# Side-chain chemistry at the interface of a minibinder and an HxlR family regulator

A protein surface that mixes charged, polar and nonpolar groups poses a problem of compensation: a binder must repay whatever hydration it strips away. Here that surface belongs to a DNA-binding HxlR family transcriptional regulator from Bacteroidota, and its partner is a 92-residue minibinder.

Target sequence: MDLVEPISHQACTGMLTAVGDSLYVIGGKWKLRVIVALRGGNKRFNEIQRTLDGISARVLSSELKELEMNGFVKRIVHTQSPVVVEYQITDYAGTLNEVLQALAEWGTQHRDKIRRER

Starting binder: SKEEELMLRILDLLLDAEEEEFPYIFSKEDKYDEADPEKRIEILKELMKFQLEVLVRNAKKKGKSDEEIEEMVEVLTKFFEKQIEKLKKKLQ

Structure prediction before any mutation:
């Protein structure tokens, strides 16, 4: 359903399921922002944390583990510094590009709406 | 490799550290990058001591066997000692 008309009960139920499956995997405040941070290149843990400003280390650790488990991020081990690992997005993370674009566009439009109404 | 696999498991245990501990586990990056070899050796010794302490504590909390803990301690110690040795050679 590409139109803004009432949708059937069956189509609405299907959309609820699909959205739920998506949020189960990529939902929350931080997961997609971690992916965006890594689109600029491989990063060490502290670099990701600084890029996301305001995320705690414990939360970032948990988000990175989940992203790795779901196939969006991988760890690369180095032996040349006190940082033992970098994080890299996988090719599978590319399947989220249109999702990220849509979220960024909608978020910008929503922020602009709020500012005009003040 | 098995060593790389163990390093990833060690990292998982270090990342389960208490939030107040994270500044001491990874926070010396900026100081390390700017330091000369003598200061880098000092930093690595401090990090090794702290990371081994966190590793052992968290491994015990997770119910790892004594044998698993000893193996992980050896791998992490070797990793730090290797880096320190490289820096010592640069001082000669």
């Amino acid at each position: 359903m590409d139109l803004v008309e009432p949708i059937s009960h069956q189509a609405c139920t299907g959309m609820l399921t699909a959205v739920g499956d998506s949020l189960y995997v990529i939902g929350g405040k931080w997961k997609l922002r971690v992916i965006v941070a890594l689109r600029g290149g491989n990063k060490r843990f502290n670099e990701i944390q600084r890029t996301l400003d305001g995320i705690s280390a414990r939360v970032l650790s948990s988000e990175l583990k989940e992203l790795e488990m779901n196939g969006f991020v991988k760890r690369i081990v180095h032996t040349q510094s006190p940082v033992v690992v970098e994080y890299q997005i996988t090719d599978y993370a590319g399947t989220l590009n249109e999702v990220l674009q849509a979220l960024a566009e909608w978020g910008t439009q929503h922020r602009d709406k709020i500012r005009r109404e003040r | 490799s098995k060593e790389e696999e163990l390093m990833l498991r060690i990292l998982d245990l270090l990342l389960d550290a208490e939030e107040e501990e994270f500044p001491y586990i990874f926070s010396k990056e900026d100081k390390y990058d700017e330091a000369d070899p003598e200061k880098r050796i000092e930093i690595l010794k401090e990090l090794m001591k702290f990371q081994l302490e966190v590793l052992v504590r968290n491994a015990k909390k997770k119910g790892k066997s004594d044998e698993e803990i000893e193996e992980m301690v050896e791998v992490l110690t070797k990793f730090f000692e290797k880096q320190i040795e490289k820096l010592k050679k640069k001082l000669q």

All complexes are models, and every binding outcome is predicted from them rather than measured. Each step mutates the incumbent, the best binder so far. The first incumbent is the starting design, which has no reliable placement on the target.

## L15M

Where L15M is made in helix 1, the binder's predicted affinity climbs. A defined complex emerges, with M15 lying against target F45 and S61 and forming a backbone hydrogen bond to S61. Unbranched, flexible methionine may fit this surface more easily than leucine. The variant becomes the incumbent.

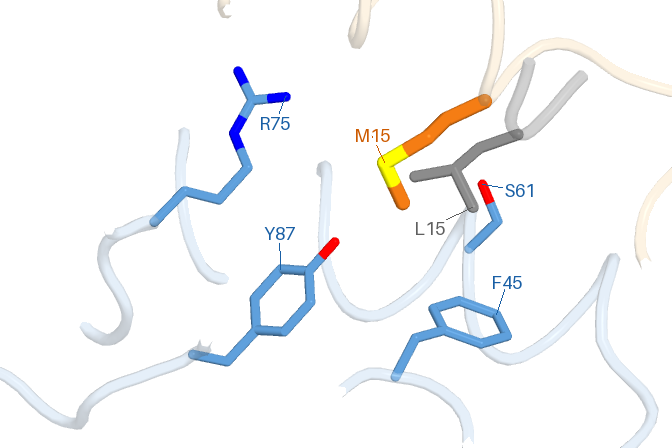
L15M, with the old side chain gray, the new one orange, and target F45, S61, R75 and Y87 blue. Only one of the repeated predictions is pictured each time, with dashes for its possible hydrogen bonds; only those that persist from model to model count as bonds in the text.

## F26G

Computationally, the binder carrying F26G binds far less favorably than the incumbent. Loop residue F26 rests on target F45 and makes a backbone hydrogen bond to target N46; with glycine, no dependable complex forms. Losing the ring and loosening the loop could both contribute.

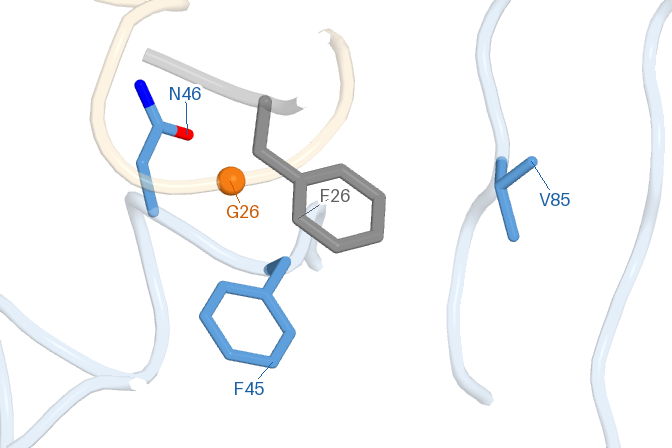
F26G beside target F45, N46 and V85.

## E4A/M15L/E29R

Relative to the incumbent, E4A/M15L/E29R seems to strongly disfavor complex formation in the model. Binder E4 only grazes target V77 and T79, but M15 covers target F45 and S61, and E29 pairs with target R44. The variant has no settled placement. Restoring leucine and setting arginine against arginine are both plausible causes, which this step cannot separate.

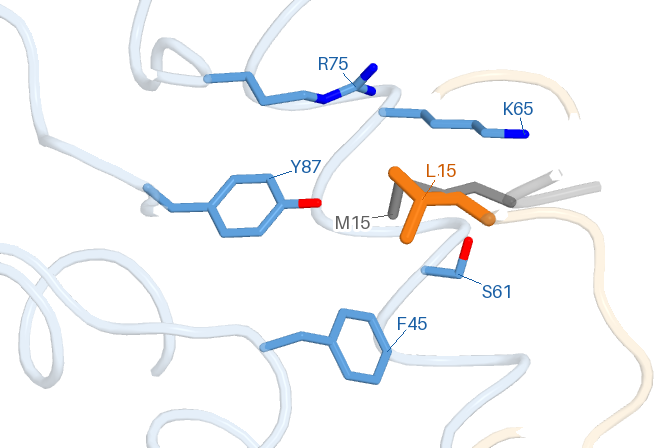
M15L near target F45, S61 and K65.

## F79A

For F79A, the predicted call is much worse. From helix 5, binder F79 leans on target loop residues T79 and P82. Alanine leaves the complex undefined, perhaps because a methyl group cannot fill the space the ring occupies.

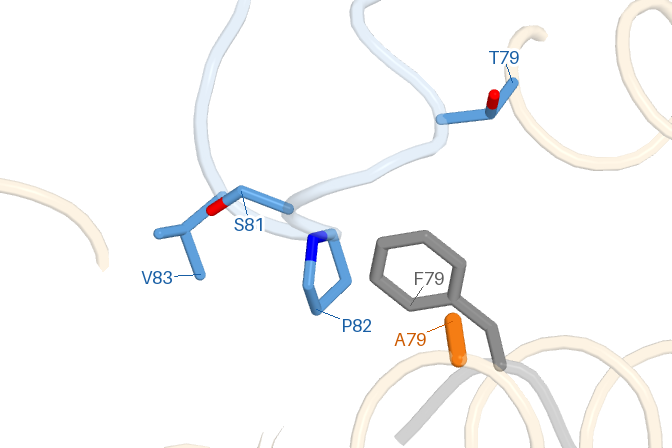
F79A beside target T79, S81, P82 and V83.

## E19D/F22V/D30A

When E19D/F22V/D30A is introduced, predicted binding is greatly weakened. In helix 2, binder E19 hydrogen-bonds to the target backbone at A57 and R58, while F22 contacts target F45, A57, R58 and S61. Binder D30 forms a salt bridge with target R50. All three side chains shorten and reliable docking is lost, with no single mutation identifiable as the cause.

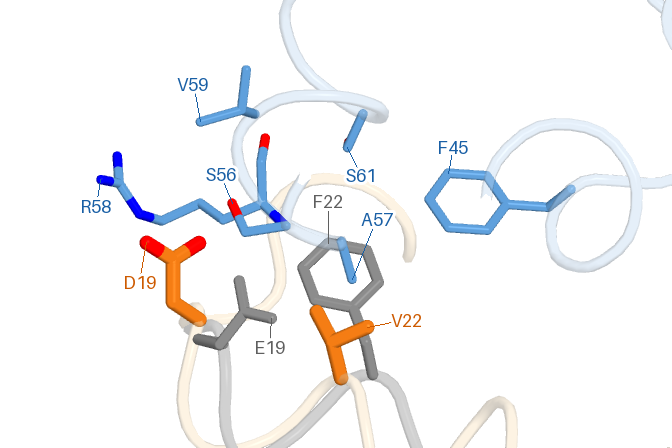
E19D and F22V, superimposed on the earlier design's pose, near target F45, A57, R58 and S61.

## L44V

Where L44V is made, modelled affinity falls steeply. Binder L44, in helix 4, touches target P82, whereas the valine variant finds no clear position. Shorter and less suited to helices, valine may miss the proline or disturb the binder's own packing.

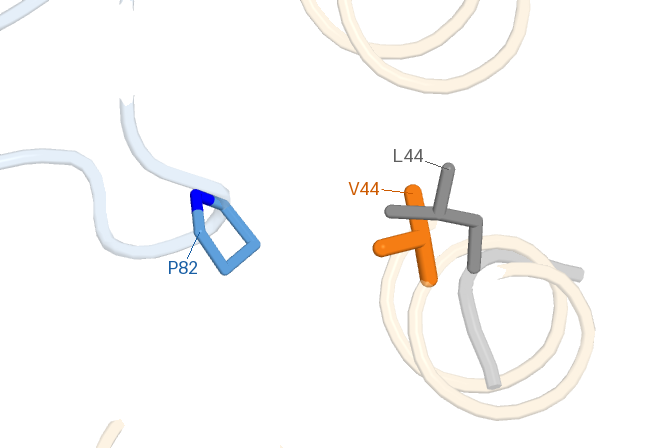
L44V next to target P82.

## E29G

In the computation, the E29G binder compares very unfavorably with the incumbent. The salt bridge from helix 3 to target R44 goes, along with any trustworthy placement. Glycine offers the arginine no side chain and may also destabilize the helix, so charge need not be the explanation.

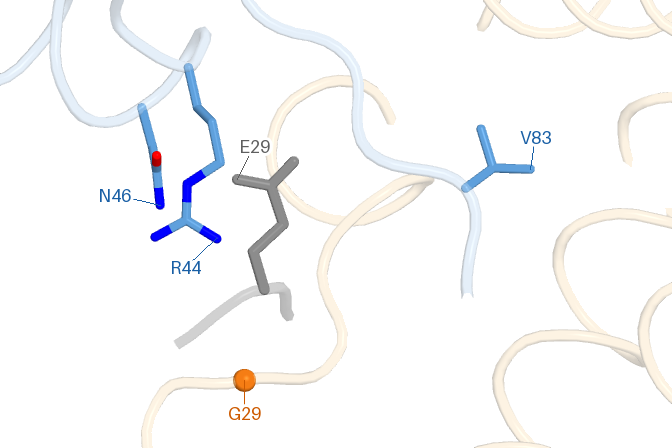
E29G near target R44, N46 and V83.

## D30A

Relative to the incumbent, D30A alone is predicted to disfavor complex formation. Helix 3 loses its salt bridge to target R50, and alanine makes no lasting contact in exchange. Binder E3 also leaves target T79. The missing charge pair probably accounts for some of the cost.

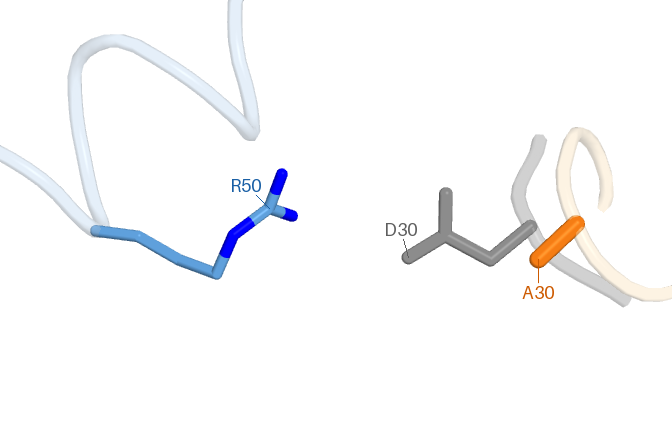
D30A beside target R50.

## E3D

The computed verdict on E3D is worse. Binder E3, early in helix 1, lies against target T79, while aspartate holds no persistent contact. Because charge is conserved, shorter reach is a likely explanation.

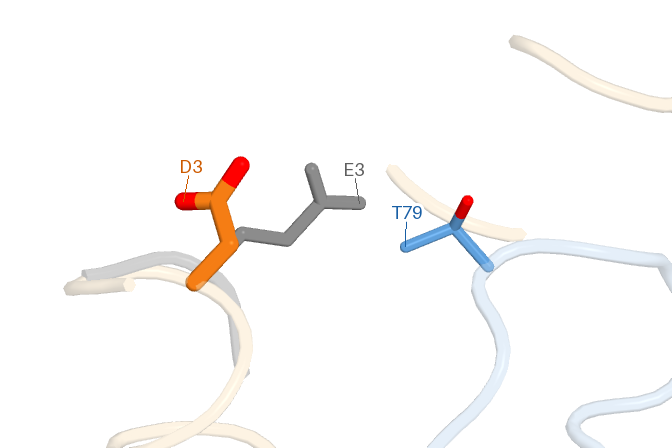
E3D beside target T79.

## L8K

When L8K enters the incumbent, modelled binding is sharply weakened. Binder L8, in helix 1, sits on target strand residues R75 and V77, and the lysine variant cannot be placed with confidence. Lysine presumably spoils a nonpolar contact while bringing positive charge close to the arginine.

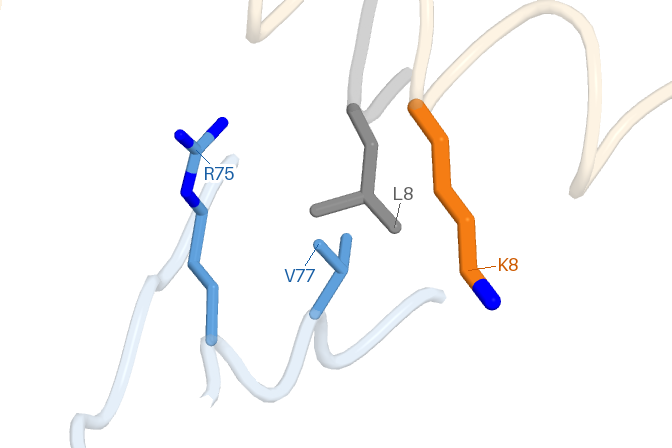
L8K facing target R75 and V77.

## L11H

Where L11H is made, predicted affinity climbs substantially. Leucine at this helix 1 position contacts only target V85. Histidine keeps that contact, reaches target Y87 and hydrogen-bonds to target R75, suggesting that a polar ring suits this mixed strand surface.

Elsewhere, binder D16 gains a salt bridge to target K65. Target R44 exchanges binder D33 for D30 as a charge partner and gains a backbone hydrogen bond with binder E29, while binder F22 leaves target S61. L11H joins L15M in the incumbent.

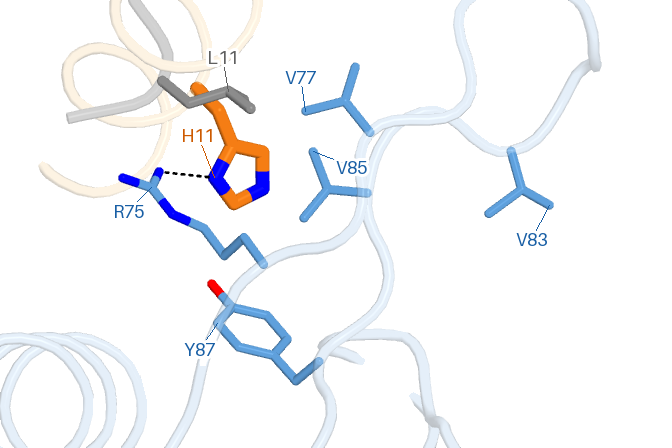
L11H among target R75, V85 and Y87.

## E4F/M7L/F22Y

Computationally, the binder carrying E4F/M7L/F22Y binds far less favorably than the incumbent. F4 settles on target V77, L7 keeps V77 but loses target V84, and Y22 retains target F45 and A57. Binder M15 gains target K65, but H11 loses target Y87 and E29 its backbone bond to target R44. These modest shifts neither explain so large a decline nor single out one mutation.

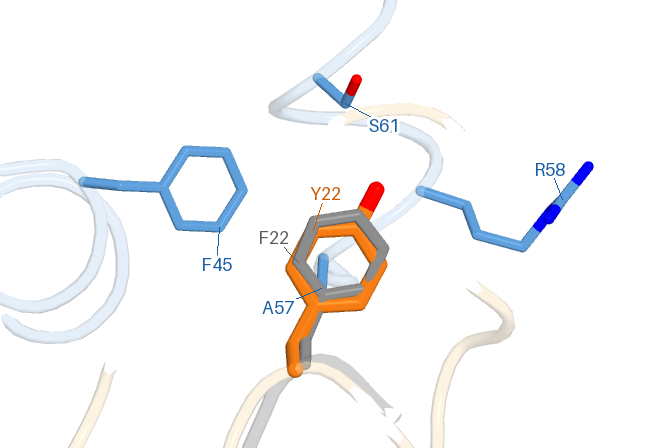
F22Y near target F45, A57, R58 and S61.

## F79Y

Relative to the incumbent, F79Y seems to leave modelled complex formation unaffected. Tyrosine preserves contacts with target T79 and V84, adds S81, and hydrogen-bonds to the target backbone at S81 and P82. Binder Q83 also meets target S81. The new bonds may merely repay the cost of dehydrating the hydroxyl, and the mutation is not retained.

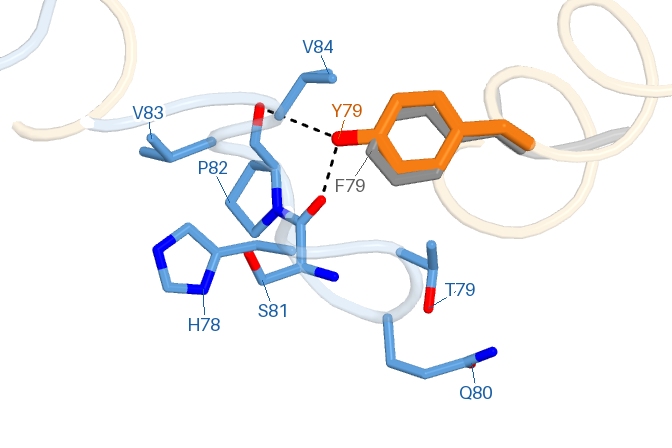
F79Y beside target T79, S81, P82 and V84.

## L8A

For L8A, the prediction is worse binding. A8 has a backbone hydrogen bond to target R75 but lacks leucine's packing against target R75 and V77, and binder H11 loses target Y87. Together with L8K, this suggests that position 8 needs nonpolar bulk.

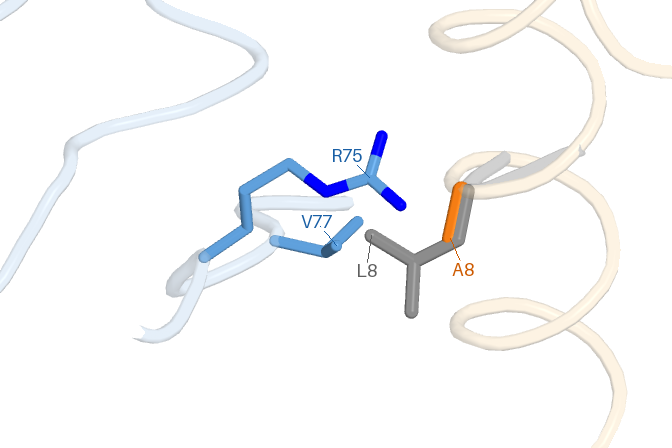
L8A facing target R75 and V77.

## F26E

When F26E is introduced, predicted binding is weakened. Glutamate lies against target N46 instead of F45. Binder D33 and Q83 gain target R44 and S81, respectively, but binder M7, H11 and E19 lose packing with target V84, Y87 and R58. As with glycine, removing the contact between aromatic rings appears costly.

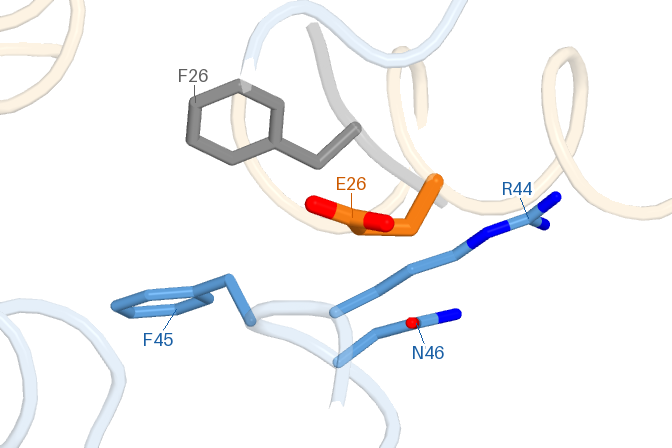
F26E near target R44, F45 and N46.

## M7L/E29Y/F79Y

Where M7L/E29Y/F79Y is made, computed affinity is preserved. L7 keeps target V77 and V84. Y29 replaces a backbone bond to target R44 with packing against target R44, P82 and V83 and a hydrogen bond to the P82 backbone. Y79 adds target P82 and bonds to the target's S81 backbone, while binder E18 loses its salt bridge to target R58. In this combination, position 29 apparently needs no negative charge. The incumbent stands.

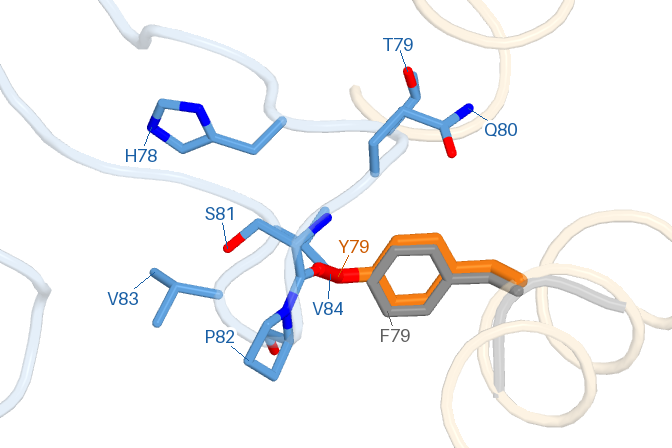
F79Y alongside target T79, S81, P82 and V84.

## E4T/L13Y/F79L

In the model, the binder carrying E4T/L13Y/F79L binds more favorably than the incumbent. T4 rests on target V77, which glutamate only brushes, and position 13 has no sustained target contact before or after. L79 keeps target T79 but releases V84. Binder F22 regains target S61 and Q83 meets target P82, while M7 loses target V84 and E29 its backbone bond to target R44.

Threonine's methyl group may suit the valine, but no mutation is tested alone. All three pass into the incumbent.

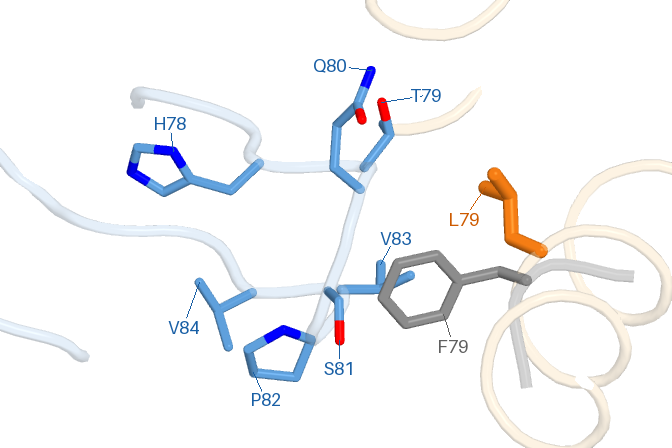
F79L beside target T79, P82 and V84.

## D12M/E29M/L79V

Relative to the incumbent, D12M/E29M/L79V is expected to strongly disfavor complex formation. Beforehand, binder D12 forms a salt bridge with target R75, E29 lies along target R44, and L79 touches target T79. Afterward, no convincing arrangement remains. Removing two acids near arginines and shrinking position 79 could each matter.

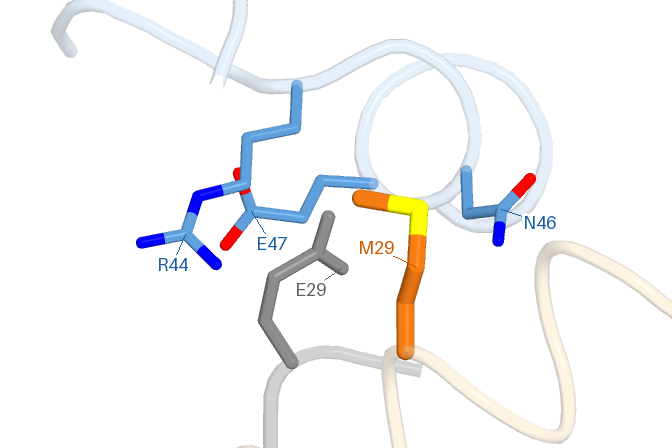
E29M, superimposed on the earlier design's pose, near target R44, N46 and E47.

## E19S

The modelled call on E19S is much worse. Binder E19 lies across target S56, A57 and R58 and hydrogen-bonds to the backbone of the latter two. Serine merely skims target R58, which binder F22 also loses. It is probably too short to replace a carboxylate accepting bonds from backbone amides.

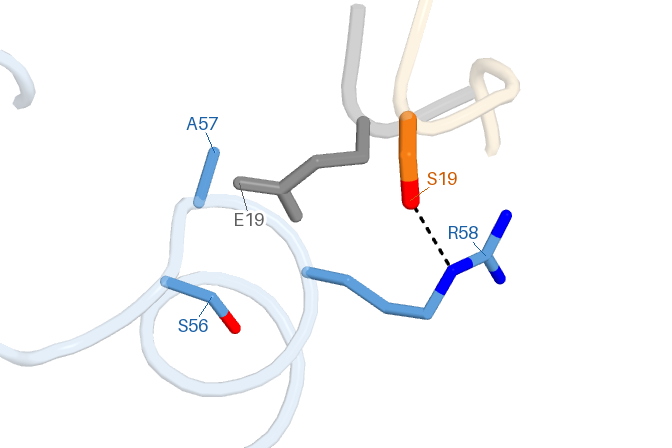
E19S beside target S56, A57 and R58.

## What the predictions favor

The best design is E4T/L11H/L13Y/L15M/F79L, which has a confidently modelled interface and far better predicted binding than the start.

Final binder: SKETELMLRIHDYLMDAEEEEFPYIFSKEDKYDEADPEKRIEILKELMKFQLEVLVRNAKKKGKSDEEIEEMVEVLTKLFEKQIEKLKKKLQ

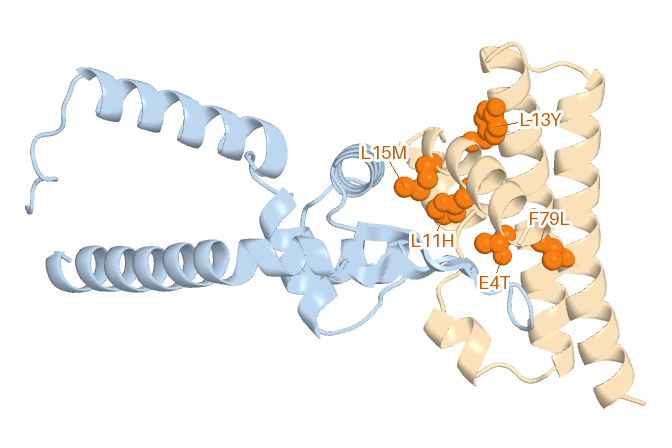
The final complex, with the target pale blue, the binder pale orange, and side chains differing from the start as orange spheres.

Helix 1 carries much of the interface. The predictions favor nonpolar bulk at binder position 8 against target R75 and V77, histidine at 11 among target R75, V85 and Y87, and methionine at 15 against target F45, S61 and L64. Binder D12 and D16 complement target R75 and K65, although neither is tested alone.

Beyond that helix, the models prefer glutamate at 19, reaching the target backbone at A57 and R58, and phenylalanine at 26 against target F45. Binder F22 shares that ring, but is only varied in combinations. Position 79 appears to need a sizeable side chain near target T79: phenylalanine and tyrosine perform alike, and leucine serves in the final combination. Position 29 accommodates glutamate or, in one combination, tyrosine beside target R44.

The predictions argue against glycine at 26 or 29, lysine at 8, and small side chains at 8, 19 or 79. They also favor retaining binder E3, D30 and L44, although these make no steady contact in the final interface. Extra hydrogen bonds to the target's S81 and P82 backbone bring no evident predicted gain, so added contacts alone are a poor guide to improvement.